# Mutating a nanobody against a bacterial DUF4440 protein

## The starting design

The starting design is a nanobody (VHH) that lies across a largely helical face of its target, a bacterial DUF4440 domain-containing protein.

Target sequence: MSPVAYLLPAALLIACLPAQASTPQTNPPQQCQTLTEAESRALFEQWNASLQTGDAAAVAKLYSDDAVLLPTVSKVPRLTPDERIDYFQHFLADRPSGTLDTLHLTPGCNKMTLAGLYTFDFAANGKQVPARYTFTYRWDGQAWLISHHHSSLLPQS

Starting nanobody: QVQLQESGGGLVQAGGSLRLSCAASGFISEKDIDGWYRQAPGKEREFVAWITYGGLPNYADSVKGRFTISRDNAKNTVYLQMNSLKPEDTAVYYCARFVKEGGKYYAYWGQGTQVTVSS

Predicted structure:
Amino acid sequence: MSPVAYLLPAALLIACLPAQASTPQTNPPQQCQTLTEAESRALFEQWNASLQTGDAAAVAKLYSDDAVLLPTVSKVPRLTPDERIDYFQHFLADRPSGTLDTLHLTPGCNKMTLAGLYTFDFAANGKQVPARYTFTYRWDGQAWLISHHHSSLLPQS
Amino acid sequence: QVQLQESGGGLVQAGGSLRLSCAASGFISEKDIDGWYRQAPGKEREFVAWITYGGLPNYADSVKGRFTISRDNAKNTVYLQMNSLKPEDTAVYYCARFVKEGGKYYAYWGQGTQVTVSS
């Protein structure tokens, strides 16, 4: 549905700017994308909702190709898409759902770090597991992807 | 309960464009996540794109740069603009809504719309 916008600028001659010799580098410098607190919570909920698909590949697509996952229930860091898929194939078996208990944000240019406490409810066995998290999100030009995710159990005390 | 209905599928030549719509019934919450999946014959359903209530998108690698997901919350409708279509994009396209209630997410799926890209 973009019918009228193309008709409004009937002055195609005005847009003859491409005739200039420097067409190759007309891309503007990338502006820093930022996230609000509400948007950051929504990115967590996007990740959390992906767990309900039961599809490990769909969860893994929320991570950048070079992302580092330090998962709660594995000693092995997951550094490739296939390694992250392998982890989530196991993690999703118990049907987890997360709730943010606290949230601390550290903004950066094209980056946002979320850190705090969350609690997982596992529908398969009824257990609740409190944990600590850090998610670092990066803007890649089209979407916000997880570049780092660290999750650890709360200590027994 | 949410009901979802896709439209806008059809036959298109390679390199062409299509715009899919997913009309939802029921109230939308700012915690809900909407998305598109596709399934080619003999293959498993695969993720295409997700969008948050506030409009933050995410894409599968195979469609990134060619497809754009968007939403109109006033119409309770989610769109998938598909450009530069290839024969391998041929599939039934499903929209989905992941609804958070009581701390849990529930997935609702549409019935699907066929997209066929001829070479």

Residues are numbered sequentially along each chain, not by an antibody scheme. Every structure and binding outcome here is an in silico prediction, not a measurement.

The nanobody's I33, in CDR1, rests on target E45, Q46 and A49. In CDR2, W50 covers target S50, A58 and L62, with binder T52, L56 and N58 touching the same helical face. From CDR3, K100 forms a salt bridge with target E45, the backbone of G103 hydrogen-bonds to target S97, and F98 and Y105 lean on the helix around target A49. The framework also takes part, with salt bridges from its D61 and K64 to target K61 and D140, respectively.

Each mutant is made from, and compared with, the working design, meaning the best design so far.

## N58→L

Replacing binder N58 with leucine is computed to be favorable. The asparagine, in CDR2, lies against target L62. Leucine keeps that contact and also reaches target Q46, although binder W50 loses touch with target A58. A likely explanation is that a hydrocarbon side chain suits the nonpolar L62 better than an amide, which is costly to withdraw from water. This mutant becomes the working design.

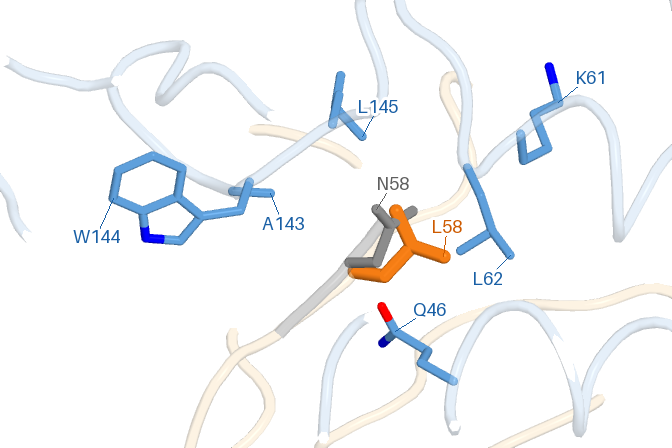
N58→L, with the old side chain in gray, the new one in orange, and target Q46, K61, L62, A143, W144 and L145 in blue. Each close-up shows one of several predicted models, with close polar atoms joined by dashes; the text follows the consensus of the predictions, so the two can differ.

## I33→Y

With tyrosine at binder position 33, computed binding goes down sharply. In the working design, I33 sits against target Q46, whereas the mutant cannot be placed on the target with confidence. Tyrosine is longer than isoleucine and may not fit among its present neighbors, but there are no reliable contacts to confirm this. The working design keeps I33.

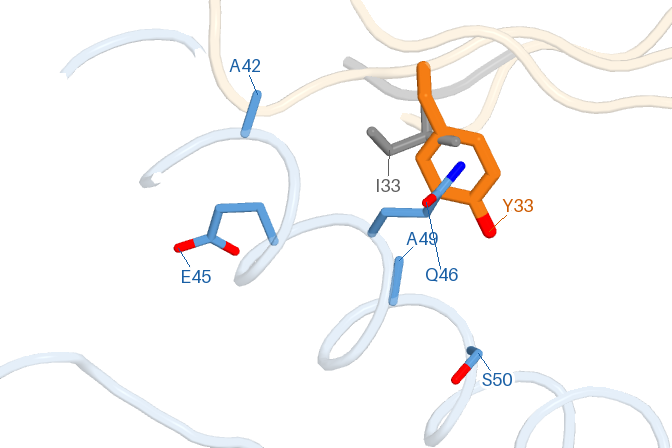
I33→Y, shown with target A42, E45, Q46, A49 and S50.

## I33→Y + W50→F + L58→T

This triple mutant outperforms the working design in silico by a wide margin. The nanobody shifts on the target, and Y33 lies against target A49 and Q52, where isoleucine touched Q46. F50 retains the tryptophan's contacts with target Q46, S50 and T53 while exchanging L62 for A49. T58 also leaves target L62, and its hydroxyl hydrogen-bonds to Q46.

The shift reaches other residues too. Binder F47 gains target T53, and binder L56 trades target E39 for A42 and Q46. Binder T52 parts from target A42, and the salt bridge from binder K64 to target D140 breaks.

The tyrosine that is unfavorable alone thus belongs to a favorable combination. Smaller residues at 50 and 58 may permit a pose that accommodates it, though the gain cannot be assigned to any one mutation. All three are carried forward.

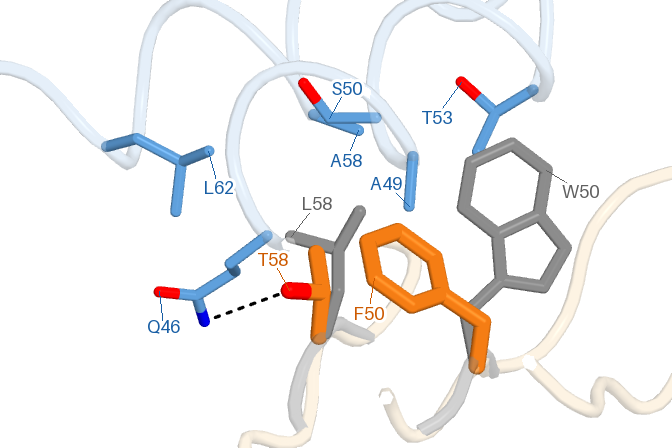
W50→F and L58→T, with the old binder laid onto the new pose beside target Q46, A49, S50, T53, A58 and L62.

## F50→L + L56→V + K100→S

Together, these mutations make the modelled interaction much weaker, and no reliable pose emerges. In the working design, F50 covers the helix around target A49, L56 rests on target A42, L43 and Q46, and K100 now hydrogen-bonds to target T99 and the backbone of G98. Each replacement is smaller, so lost reach is a plausible cause, but the effects cannot be separated. None is kept.

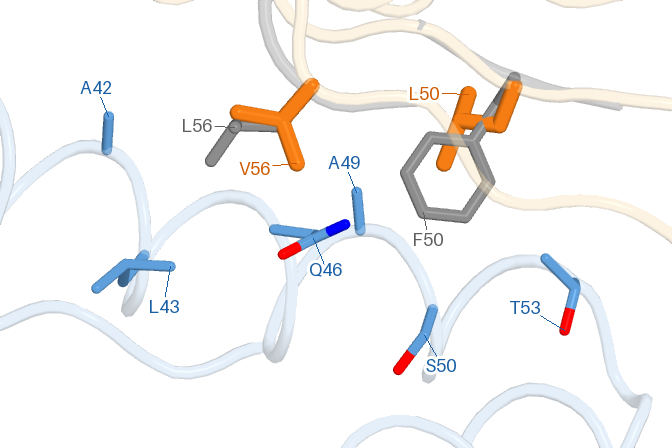
F50→L and L56→V, with the mutant laid onto the earlier pose beside target A42, L43, Q46, A49, S50 and T53.

## P57→Y

Predicted binding is improved when tyrosine replaces binder P57. Both residues hydrogen-bond to target Q46 through their backbone, and the new ring makes no evident contact with the target. Next along CDR2, T58 gives up its hydrogen bond to Q46 and settles against target A58. Removing proline's constraint may let the backbone relax, but the contacts do not clearly explain the gain. Y57 joins the working design.

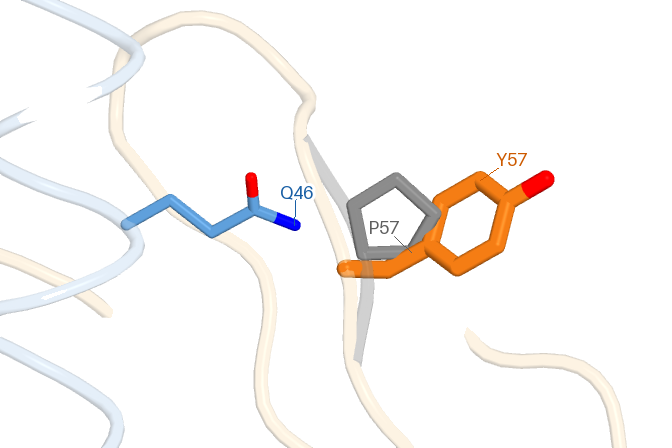
P57→Y, shown with target Q46.

## K104→V

Valine at binder position 104 is computed to be strongly unfavorable. The lysine, in CDR3, only grazes target D121, while valine lies against target T102 and H104. Elsewhere, however, binder K31, T52 and T58 lose their contacts with target E45, Q46 and A58, respectively. The new contacts may draw the nanobody away from the helical face, so that a local gain costs more across the interface. K104 stays.

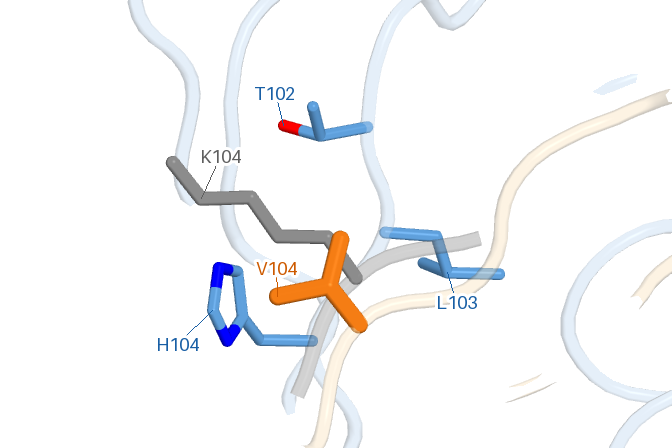
K104→V, with the old binder laid onto the new pose beside target T102, L103 and H104.

## Y33→I

Restoring the original isoleucine at binder position 33 greatly reduces predicted binding. The ring that lay against target A49 and Q52 is gone, and the mutant's placement becomes uncertain. This reversion isolates Y33 and shows that the working design depends on it. Since the opposite exchange is also strongly unfavorable in the earlier background, the preferred residue appears to depend on the pose and its neighbors. Y33 is retained.

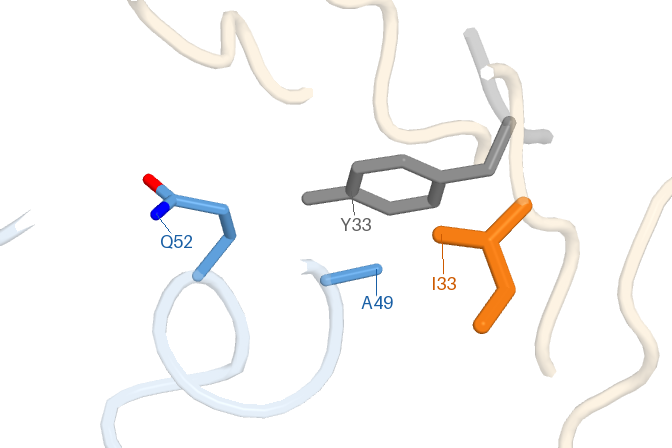
Y33→I, shown with target A49 and Q52.

## G103→Y

The mutant with tyrosine in place of binder G103 underperforms in silico. Glycine makes a backbone hydrogen bond to target S97. Tyrosine instead lies against target T99, T119 and Q128 and hydrogen-bonds to D101. Binder K104 also gains a salt bridge with target D121, and binder Y105 a hydrogen bond to target N48.

These added contacts do not account for the decline. Perhaps the bond to S97, or a loop shape that glycine adopts easily, is worth more. The working design keeps G103.

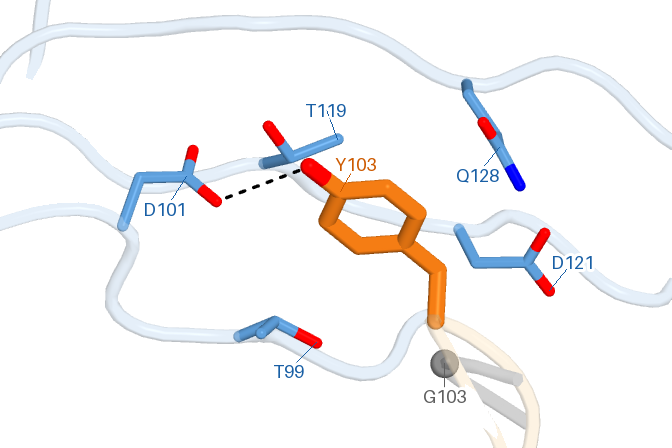
G103→Y, shown with target T99, D101, T119, D121 and Q128.

## F50→H

Computed binding goes down steeply when binder F50 becomes histidine. Phenylalanine spans target Q46, A49, S50 and T53, along successive turns of the helix, whereas histidine reaches only A49 and S50. The smaller, more polar ring probably covers this patch poorly and costs more to bury. F50 remains.

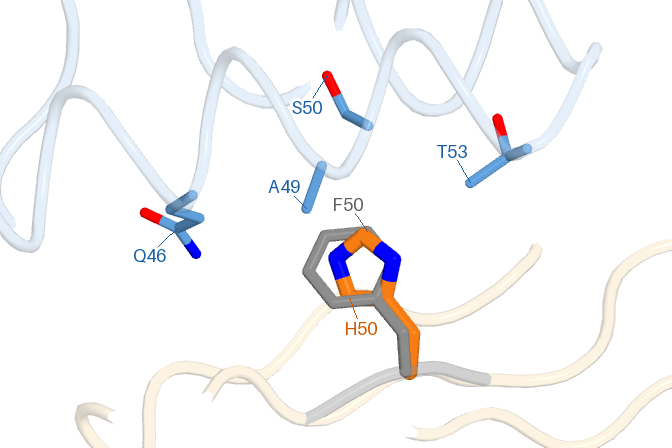
F50→H, shown with target Q46, A49, S50 and T53.

## L56→D

Aspartate at binder position 56 makes the modelled interaction far weaker. Leucine rests on target A42, L43 and Q46, a largely nonpolar patch, and the mutant has no dependable pose. A short, charged side chain would presumably lose that hydrophobic contact while finding no positive partner in the patch. The mutation is discarded.

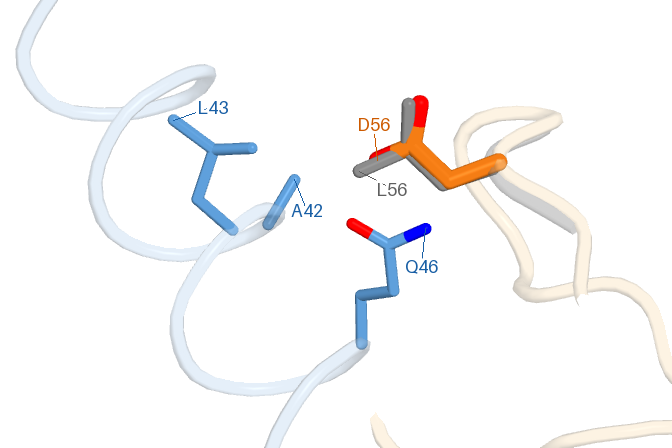
L56→D, with the mutant laid onto the earlier pose beside target A42, L43 and Q46.

## K100→Y

Exchanging binder K100 for tyrosine is computed to be highly unfavorable. Lysine hydrogen-bonds to target T99 and the backbone of G98, but tyrosine merely brushes T99. Binder K31 also loses contact with target E45. Lysine's flexible chain seems able to deliver a hydrogen-bond donor to this strand in a way the rigid ring cannot. K100 is kept.

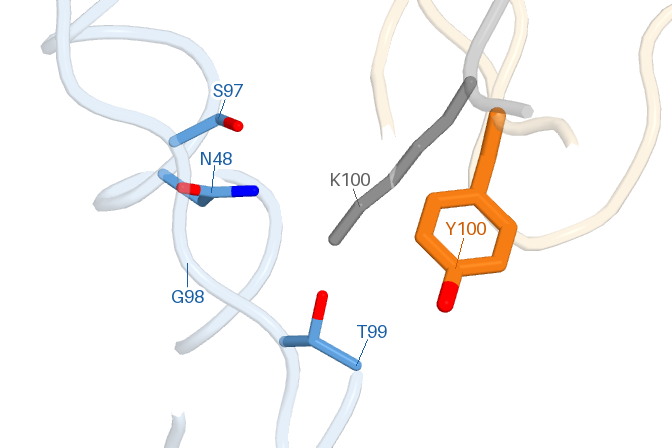
K100→Y, shown with target N48, S97, G98 and T99.

## L56→M + K100→M + Y105→L

Predicted binding is greatly reduced by this combination, which yields no trustworthy pose. It alters L56 on the target's A42 and L43 patch, removes the K100 amino group beside target G98 and T99, and takes the Y105 ring away from target Q52 and S97. Methionine cannot donate lysine's side-chain hydrogen bonds, which may contribute, but the other mutations could matter as much. The working design is unchanged.

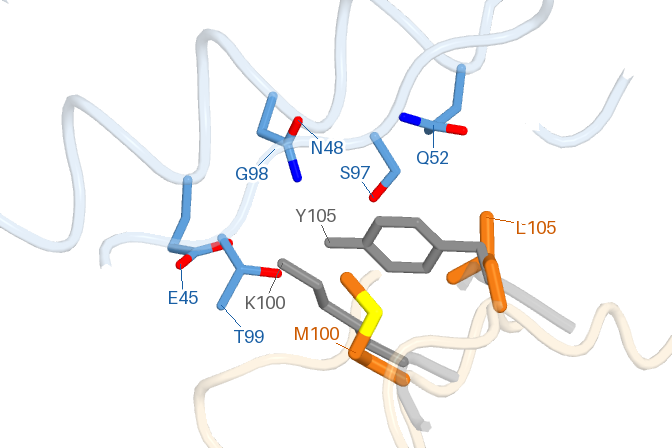
Y105→L and K100→M, with the mutant laid onto the earlier pose beside target E45, N48, Q52, S97, G98 and T99.

## Y105→H

With histidine at binder position 105, predicted binding is essentially unchanged. Tyrosine lies against target Q52 and S97, and histidine keeps the Q52 contact while hydrogen-bonding to S97. Binder Y37 gains a hydrogen bond to the backbone of target Q52, and binder F98 also comes to rest on Q52. These additions may offset the smaller ring. With no clear advantage to the change, Y105 stays.

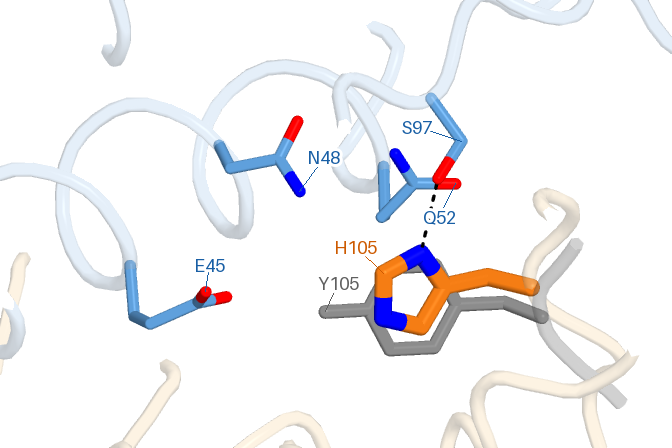
Y105→H, shown with target E45, N48, Q52 and S97.

## F50→Y

Computed binding stays about level when binder F50 becomes tyrosine. The ring still spans target Q46, A49, S50 and T53, and the hydroxyl adds hydrogen bonds to S50 and the backbone of Q46. Binder K64 also no longer sits near the like charge of target K61. The new bonds may only repay the cost of taking the hydroxyl out of water. Set beside F50→H, this suggests that covering the patch matters most. The working design retains F50.

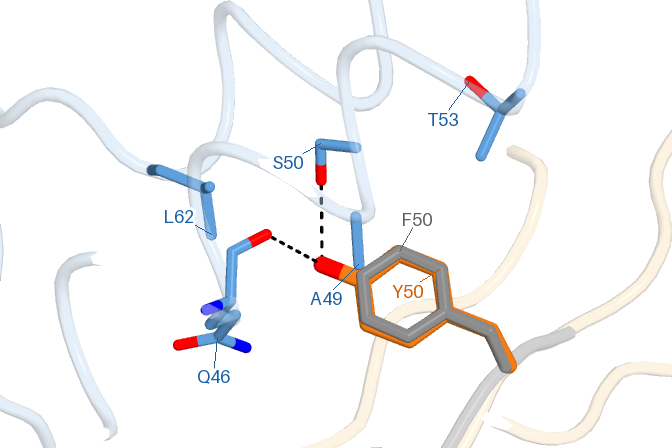
F50→Y, shown with target Q46, A49, S50, T53 and L62.

## L56→D + Y57→R + K100→N

This mutant underperforms severely in silico and cannot be positioned reliably. L56→D, which puts a charge by target A42 and L43, is strongly unfavorable alone and could suffice. Asparagine may also be too short to reach target G98 and T99 as K100 does. Arginine could in principle keep Y57's backbone bond to target Q46, but its own effect is unknown. None of the three is adopted.

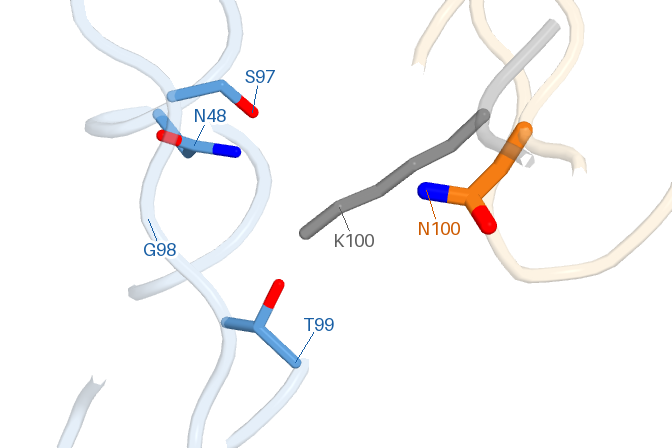
K100→N, with the mutant laid onto the earlier pose beside target N48, S97, G98 and T99.

## The resulting design

The best design overall carries I33→Y + W50→F + P57→Y + N58→T. Its predicted binding is greatly improved over the start, and its interface is modelled with confidence.

Final nanobody: QVQLQESGGGLVQAGGSLRLSCAASGFISEKDYDGWYRQAPGKEREFVAFITYGGLYTYADSVKGRFTISRDNAKNTVYLQMNSLKPEDTAVYYCARFVKEGGKYYAYWGQGTQVTVSS

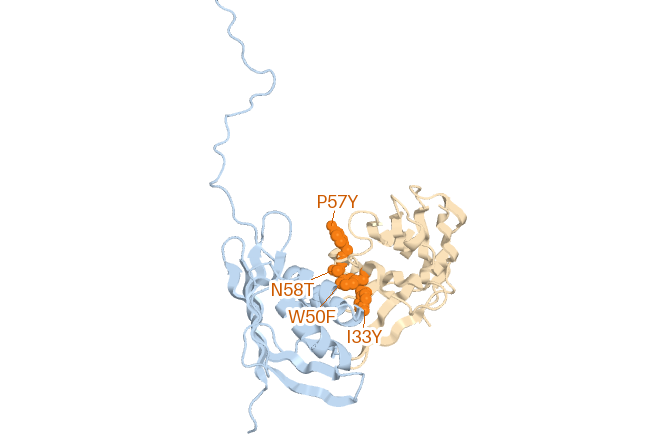
The whole final complex, with the target in pale blue, the binder in pale orange, and the side chains that differ from the start as orange spheres.

## What this target wants from a binder

The predictions favor aromatic and hydrophobic cover of the target helix from A42 to T53. Binder position 50 does best with phenylalanine or tyrosine, and leucine at 56 suits the patch at target A42 and L43. Tyrosine at 33 is favored against target A49 and Q52 when F50 and T58 accompany it. At 57, where the backbone bonds to target Q46, tyrosine is preferred to proline.

Along the target strand from S97 to T99, the predictions favor hydrogen bonds from CDR3, with a long, flexible donor at K100 and glycine at 103. Position 105 accepts either tyrosine or histidine.

The changes to avoid, on these predictions, are histidine at 50, aspartate at 56, tyrosine at 100 or 103, and valine at 104, even though K104 scarcely contacts the target. Extra contacts do not by themselves improve computed binding, and a residue that is disfavored in one pose can become important in another.